Edits to a minibinder against a Caulobacter DUF1330 protein

The target is a DUF1330 domain-containing protein from unclassified Caulobacter.

Target sequence: MAEEWQSRIVRAAAQRPISARRIGKSAGEAGWAGVARVVVEPQRKFSPGDETMAAFIIATTVITDAPRFGEYVKAIAGLAERFGGETYVRGPVTEVLEGEVPEGERVIVTRYPDAAAAKAYLHSPEYQAAKVLRQGAGTVVVRMIVVD

Starting binder sequence: QLTEEEIKKLFEKLFVENAYDMTREEQLEVFEDLREMAEDEELFEGFTAQEQKDFLDDFYDKYIAN

Backbone model:
Amino acid sequence: MAEEWQSRIVRAAAQRPISARRIGKSAGEAGWAGVARVVVEPQRKFSPGDETMAAFIIATTVITDAPRFGEYVKAIAGLAERFGGETYVRGPVTEVLEGEVPEGERVIVTRYPDAAAAKAYLHSPEYQAAKVLRQGAGTVVVRMIVVD
Amino acid sequence: QLTEEEIKKLFEKLFVENAYDMTREEQLEVFEDLREMAEDEELFEGFTAQEQKDFLDDFYDKYIAN
């Protein structure tokens, strides 16, 4: 039951087009599916010398007290988006192919316009206050990658 | 049949694991998905209408409401 429900939640989220949220309502119905694929694939970054490089935040999480961790979830709702964050990957580790990771680990990969934006989110007073709420309710490890 | 406490734990686990770092609107969509799946599986069959409303309102207030 929980695994089927988890899969349905993930599938439902994936059906919501990313480009519609980023572009707004201008695309129209007929061009929707085609626009979403084009916008996602190129990543829209081709000027490595003139622009700040995109930053990806990789958060790995094990939740051990869902009710308490939920206070953190509520406190950070929508916060990353205010700093330009866009989720690229979200979900449970489906299968460990090599090495060891904690059981029940989940991964979120969020793209930010640059490292400064990603750090501004993590250093924001709102995030720092929310971080206190999850103490003892789970483990969160946050890494940043800057790519060209 | 799941007990009310088991349904609550299922909702909490699935909501918290999937809704973190989402917008409020996305969180509402996850909650609606959970509500629909619970209805599809008839998990509220033993509830009065008021008990079901109280369960859903209490969950919304705790995890979603501003």

All structures and outcomes here are computed, and none rests on a binding measurement.

1. Problem: The binder's Glu17 packs against and backbone-bonds to target Arg106, while its Tyr20 hydrogen-bonds to target Thr61 amid Ile63, Phe69, Val73 and Ile108. Is p.Glu17Gln/p.Tyr20Asn tolerated without loss of predicted affinity? Solution: No, predicted affinity falls sharply. No reliable pose emerges. Small, polar asparagine probably cannot fill the ring's hydrophobic pocket, though the lost charge may also matter.

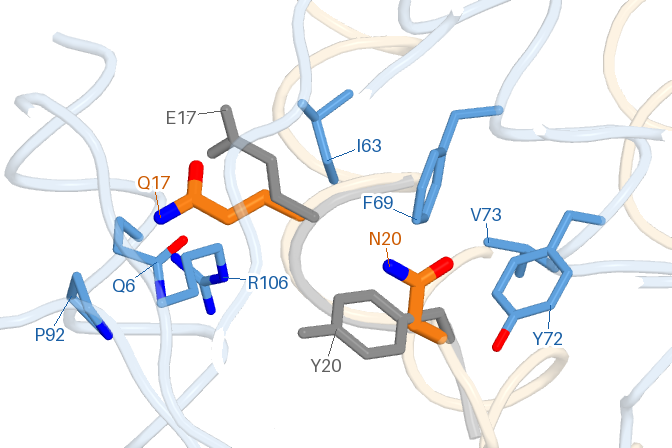
p.Glu17Gln/p.Tyr20Asn is overlaid on the earlier pose near target Phe69, Val73 and Arg106, with old side chains gray, new ones orange and target residues blue. Each close-up shows one of several predicted models, with close polar atoms joined by dashes; a bond that most other predictions lack is treated as absent in the text.

2. Problem: The binder's Glu26 has no lasting contact, and its Asp40 forms a salt bridge with target Arg8. Is the modelled interaction reinforced by p.Glu26Gln/p.Asp40Glu? Solution: No, it is likely left about as is. Gln26 stays free and Glu40 only grazes Arg8, but binder Glu41 takes over the bridge, perhaps compensating.

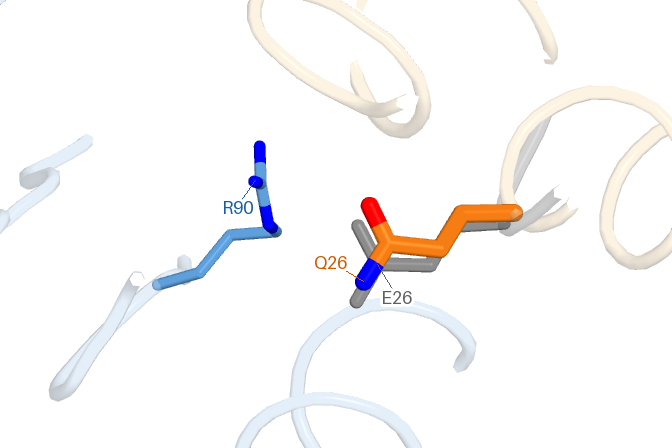
p.Glu26Gln is shown with target Arg90.

3. Problem: In the binder, Asn18 hydrogen-bonds to target Gln6 and Arg106, Asp21 to target Tyr121, and both backbone-bond to target Arg90. Could you check whether p.Asn18Gln/p.Asp21Gly gives the target a stronger predicted partner? Solution: Yes, a stronger one in the model, and it becomes the current lead. The pose shifts, Gln18 merely brushes target Ile18 and Arg106, and Gly21 keeps the Arg90 bond. Losing hydrogen bonds hardly explains a gain, but glycine may let the loop settle better.

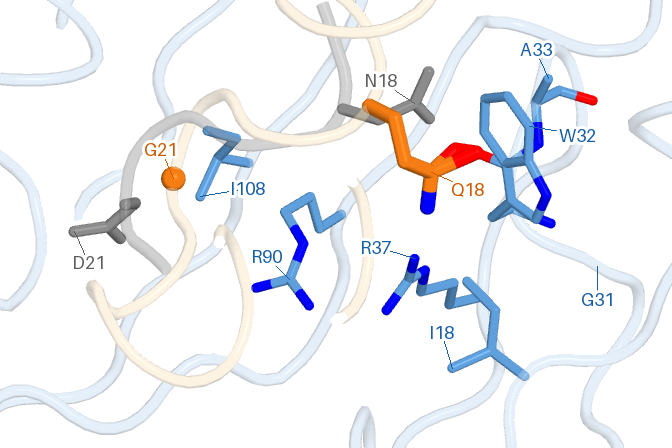
p.Asn18Gln/p.Asp21Gly is shown with target Ile18, Trp32 and Arg90.

4. Problem: The binder's loop residue Met22 rests on target Arg90, and its Asp40 now pairs with target Arg16. True or false: p.Met22Phe/p.Asp40Gln strengthens predicted binding. Solution: False; predicted binding gets much weaker. Phe22 still meets Arg90, but the pose moves and Gln40 loses contact. Removing the charge pair is a plausible cause, as is the rigid ring.

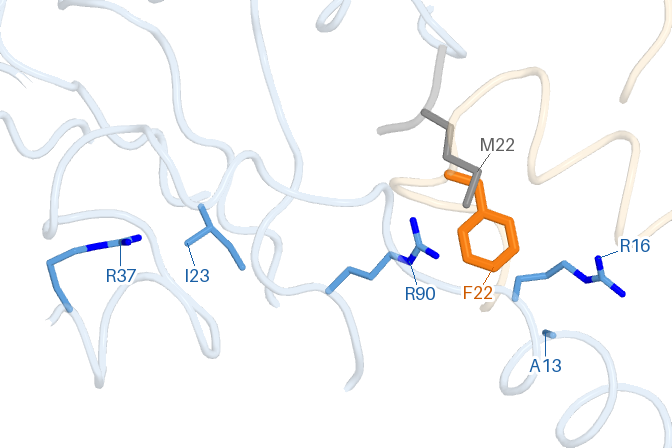
p.Met22Phe is shown with target Arg16, Arg37 and Arg90.

5. Problem: The binder's Tyr20 fills its pocket, while its Met22, Asp40 and Glu41 engage target Arg90, Arg16 and Arg8, respectively. Is p.Tyr20Trp/p.Met22Phe/p.Asp40Gln/p.Glu41Lys predicted to outperform the current lead at binding? Solution: No, it underperforms badly in the model, with no dependable pose. Two of these edits already fared poorly together. Tryptophan may also crowd the pocket, and lysine may repel Arg8.

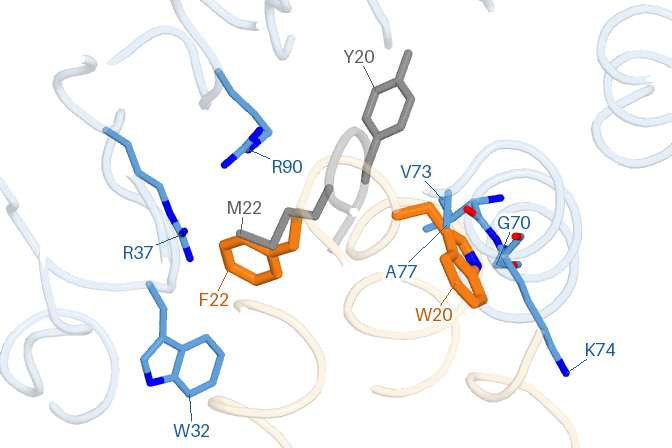
p.Tyr20Trp/p.Met22Phe is overlaid on the earlier pose near target Val73 and Arg90.

6. Problem: The binder's Arg24, in helix 2, touches target Ala77 near the like-charged Lys74, which binder Ile64 grazes. Does p.Arg24Gln/p.Ile64Val cost any predicted binding? Solution: No, it gains predicted binding and becomes the current lead. Both new residues touch the target only lightly, while binder Val30 and Asp33 gain packing on target Trp32. Relief of charge repulsion is the likely reason, although neither edit is tested alone.

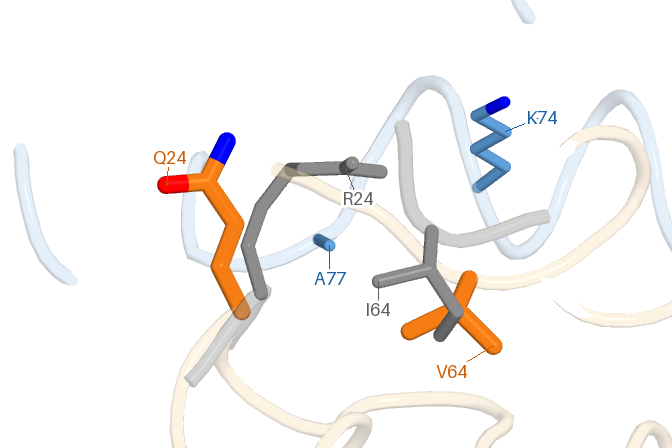
p.Arg24Gln/p.Ile64Val is shown with target Lys74 and Ala77.

7. Problem: The binder's Glu17 lies against target Arg106, and its Glu26 skims target Arg37 and Arg90. Is p.Glu17Leu/p.Glu26Lys tolerated without loss of predicted affinity? Solution: No, much predicted affinity is lost. Leu17 keeps the backbone bond and packing, while Lys26 only brushes target Ser19. Removing two negative charges near arginines, and adding a positive one, probably hurts.

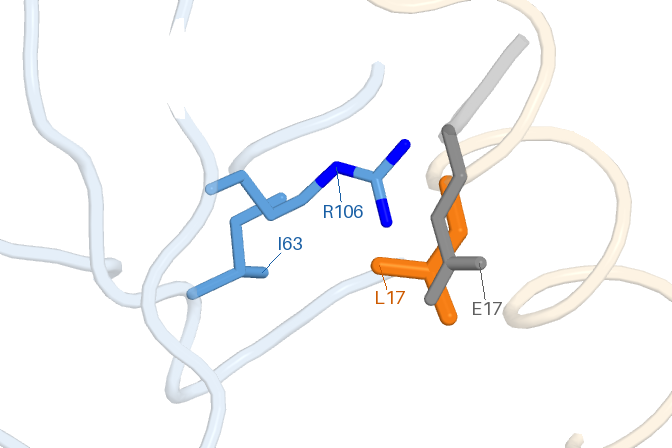
p.Glu17Leu is shown with target Ile63 and Arg106.

8. Problem: The binder's Glu6, in helix 1, has no stable partner, and its Thr23 packs on target Gly78 and Glu81. Is the modelled interaction reinforced by p.Glu6Trp/p.Thr23Val? Solution: No, it is likely undermined. Trp6 reaches target Val10, but binder Leu14 loses that contact and Val23 retains only Glu81. The new packing may simply displace the old.

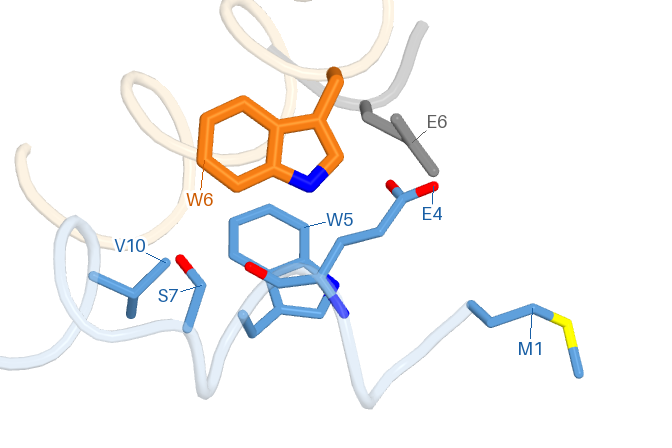
p.Glu6Trp is shown with target Trp5 and Val10.

9. Problem: The binder's Asp33 contacts target Ile18, Ser19, Arg22 and Trp32, and its Met37 covers target Ile9, Ala13 and Arg16. Binder Lys13 and Ala65 make only glancing contacts. Does p.Lys13Leu/p.Asp33Thr/p.Met37Tyr/p.Ala65Gly give the target a stronger predicted partner? Solution: No, a far weaker one in the model. The pose shifts, Thr33 exchanges its partners for target Val35, and Tyr37 keeps only Arg16. Gly65 backbone-bonds to target Lys74, while Leu13 remains marginal. The lost Arg22 salt bridge and tyrosine's bulk are plausible causes.

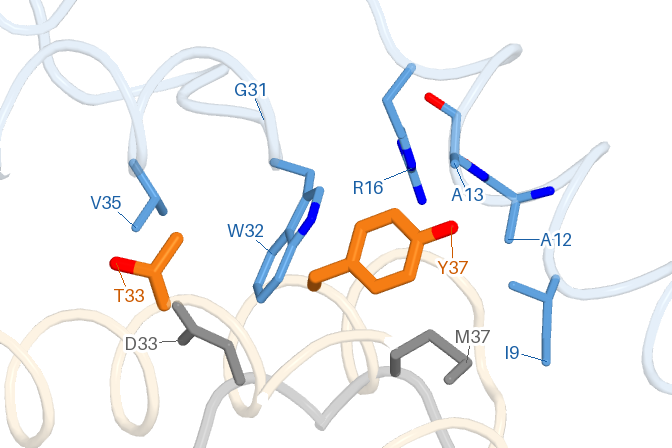
p.Asp33Thr/p.Met37Tyr is shown with target Ile9, Arg16, Trp32 and Val35.

10. Problem: The binder's Leu14 packs on target Val10 and Ala13, its Gln18 and Asp33 meet target Trp32, and its Ala65 skims target Lys74. True or false: p.Leu14Glu/p.Gln18Met/p.Asp33Phe/p.Ala65Ile strengthens predicted binding. Solution: False; predicted binding is far weaker. The pose is too uncertain to read. Glu14 would put charge on a nonpolar patch, and Phe33 cannot pair with target Arg22.

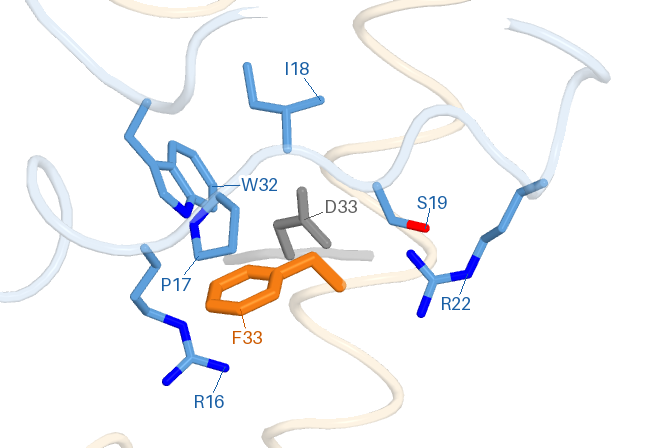
p.Asp33Phe is overlaid on the earlier pose near target Ile18, Arg22 and Trp32.

11. Problem: The binder's Leu14 and Leu34 pack on target Val10 and Trp32, respectively, and its Asp33 and Glu36 pair with target Arg22 and Arg16. Is p.Leu14Pro/p.Asp33Trp/p.Leu34Phe/p.Glu36Arg predicted to outbind the current lead? Solution: No, it falls far behind in the model and finds no convincing pose. Proline may break helix 1, and neither salt bridge can survive these edits.

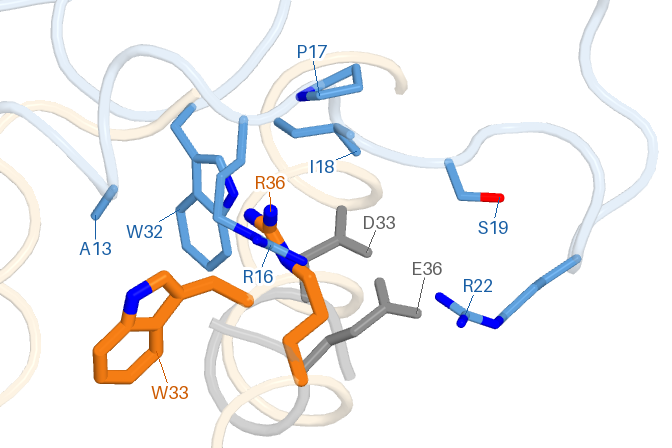
p.Asp33Trp/p.Glu36Arg is overlaid on the earlier pose near target Arg16, Arg22 and Trp32.

12. Problem: The binder's Glu12 rests on target Pro67, and its Glu25 holds no steady contact. Does p.Glu12Lys/p.Glu25Asp cost any predicted binding? Solution: Yes, a great deal of predicted binding is lost, and the pose is unreliable. The old contacts explain little, although Lys12 might be repelled by nearby target Arg68.

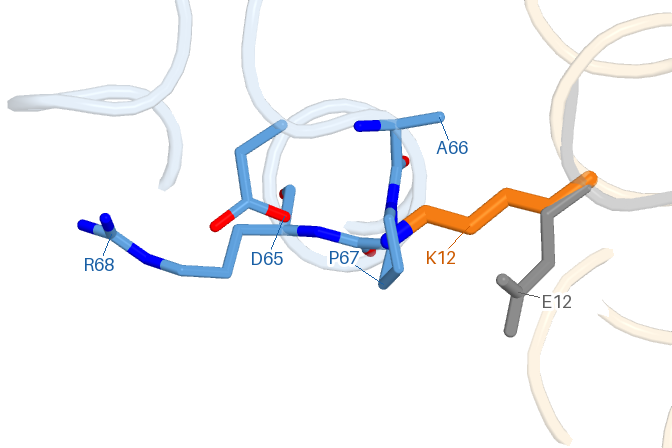
p.Glu12Lys is overlaid on the earlier pose near target Pro67 and Arg68.

13. Problem: The binder's Leu14 covers target Val10 and Ala13, and its Met22 backbone-bonds to target Gly78 and packs on Arg90. Binder Glu6 is free, and Glu29 grazes target Arg22. Is p.Glu6Ile/p.Leu14Ile/p.Met22Leu/p.Glu29Ala tolerated without loss of predicted affinity? Solution: No, predicted affinity drops. Ile6 stays free and Ala29 packs on Arg22, but Ile14 only brushes target Ile9 and Leu22 loses the Gly78 bond. Shape may matter even among similar hydrophobic residues.

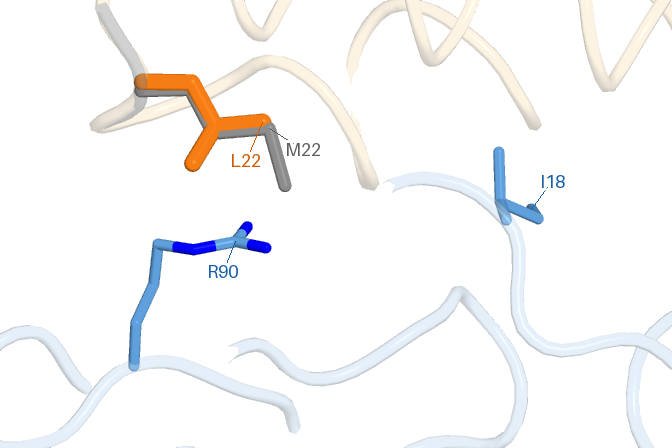
p.Met22Leu is shown with target Ile18 and Arg90.

14. Problem: The binder's Glu17, Leu34 and Asp40 engage target Arg106, Trp32 and Arg16, respectively, and its Val64 skims target Lys74. Is the modelled interaction reinforced by p.Glu17Ala/p.Leu34His/p.Asp40Asn/p.Val64Ala? Solution: No, it is likely undermined severely. Ala17 keeps its contacts, but His34 and Ala64 disengage and Asn40 cannot sustain the salt bridge. Lost hydrophobic packing and lost charge probably add up.

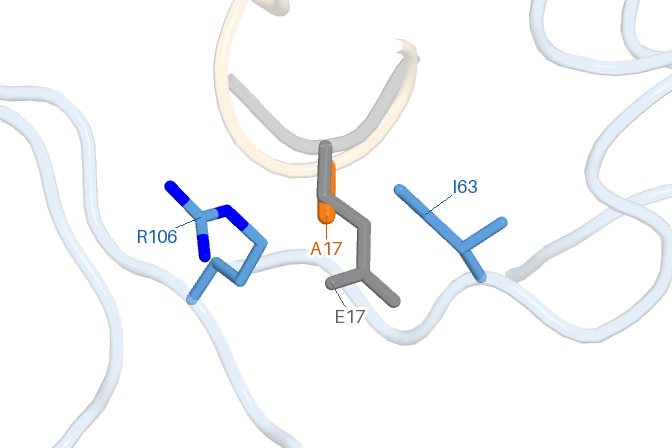
p.Glu17Ala is shown with target Ile63 and Arg106.

15. Problem: In the binder's first helix, Glu12 touches target Pro67, and Lys13 grazes target Val10 and Ala66. Does p.Glu12Asn/p.Lys13His give the target a stronger predicted partner? Solution: No, a much weaker one in the model, without a trustworthy pose. Such light contacts do not account for this, though both replacements may destabilize the helix.

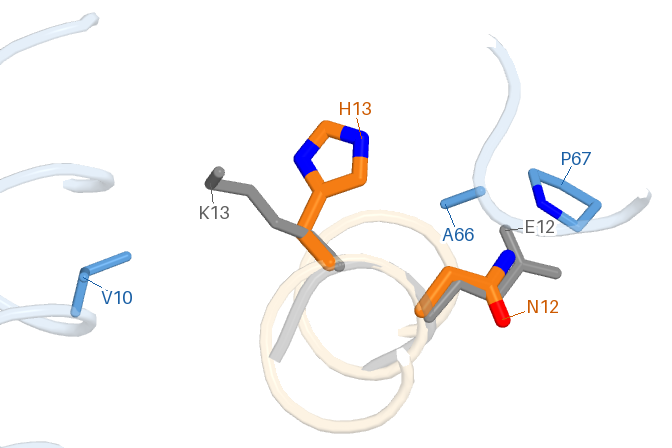
p.Glu12Asn/p.Lys13His is overlaid on the earlier pose near target Val10, Ala66 and Pro67.

16. Problem: The binder's Glu17 sits against target Arg106, and its Glu36 forms a salt bridge with target Arg16. True or false: p.Glu17Arg/p.Glu36Leu strengthens predicted binding. Solution: False; predicted binding weakens greatly. The pose shifts and Leu36 scarcely reaches Arg16. Arg17 keeps the backbone bond, which suggests that this bond cannot offset unfavorable changes in charge.

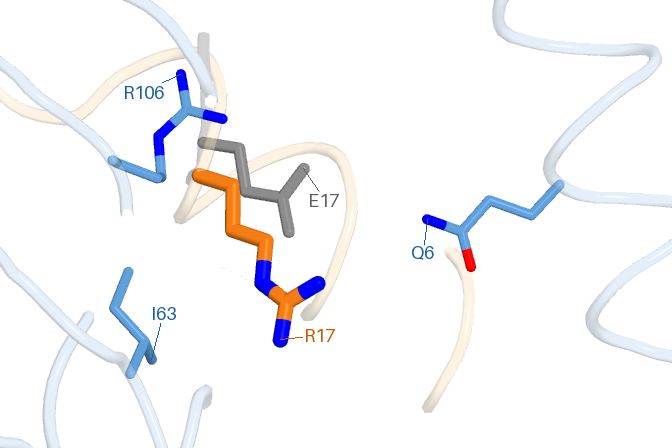
p.Glu17Arg is shown with target Gln6, Ile63 and Arg106.

17. Problem: The binder's Tyr20 hydrogen-bonds to target Thr61 within its pocket, and its Met37 covers target Ile9, Ala13 and Arg16. Binder Glu12 touches target Pro67, and Asn66 is free. Is p.Glu12Thr/p.Tyr20Phe/p.Met37Val/p.Asn66Asp predicted to outbind the current lead? Solution: Yes, it outperforms in the model and takes the lead. Phe20 loses the Thr61 hydrogen bond but keeps the packing and gains a backbone bond to target Arg90. Val37 adds target Ala12, Thr12 keeps Pro67, and Asp66 stays free. Nonpolar fit may explain the gain, but no single edit can be credited.

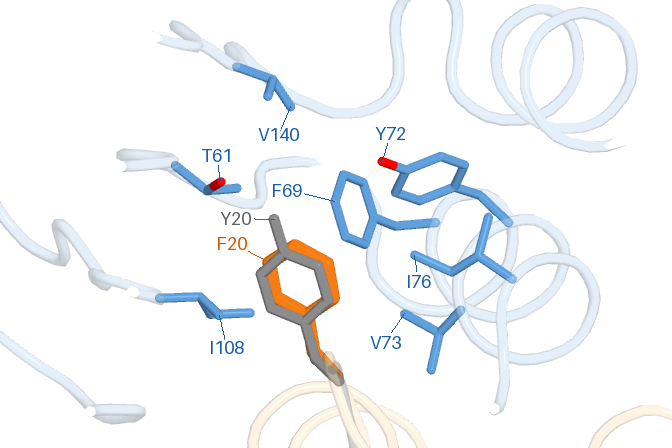
p.Tyr20Phe is shown with target Thr61, Phe69, Tyr72, Val73, Ile76 and Ile108.

The best design carries the edits of mutants 3, 6 and 17, and is predicted with a confident interface to bind far better than the start.

Final binder sequence: QLTEEEIKKLFTKLFVEQAFGMTQEEQLEVFEDLREVAEDEELFEGFTAQEQKDFLDDFYDKYVAD

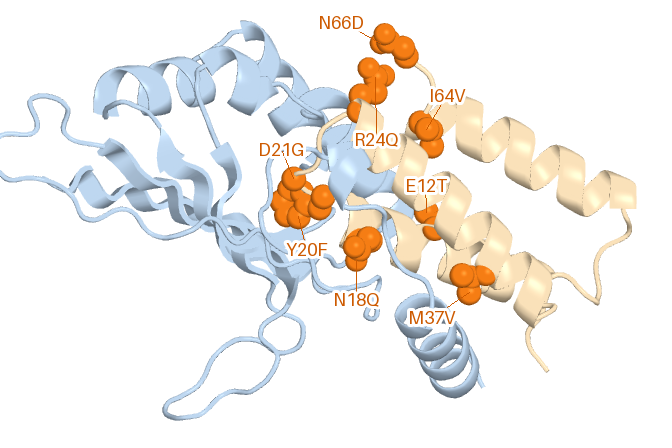
The final complex is shown with the target pale blue, the binder pale orange and changed side chains as orange spheres.

Because every mutant combines edits, preferences at single positions remain inferences. The predictions favor a single aromatic ring at binder position 20, in the target pocket lined by Phe69, Tyr72, Val73, Ile76 and Ile108, with its hydroxyl dispensable. They favor methionine at 22 and glycine at 21 in the same loop, leucine at 14 against the target's first helix, a branched or flexible aliphatic residue at 37 on that helix, and leucine at 34 against target Trp32.

Around this packing, the predictions favor acids facing the target's arginines: binder Glu17 by Arg106, Glu26 by Arg37, Glu29 and Asp33 near Arg22, Glu36 and Asp40 by Arg16, and Glu41 by Arg8. A neutral residue is preferred at binder position 24, near target Lys74. They disfavor new positive charges on this face, asparagine or tryptophan at binder position 20, bulky rings at 22, 33 or 37, and charge or proline at 14.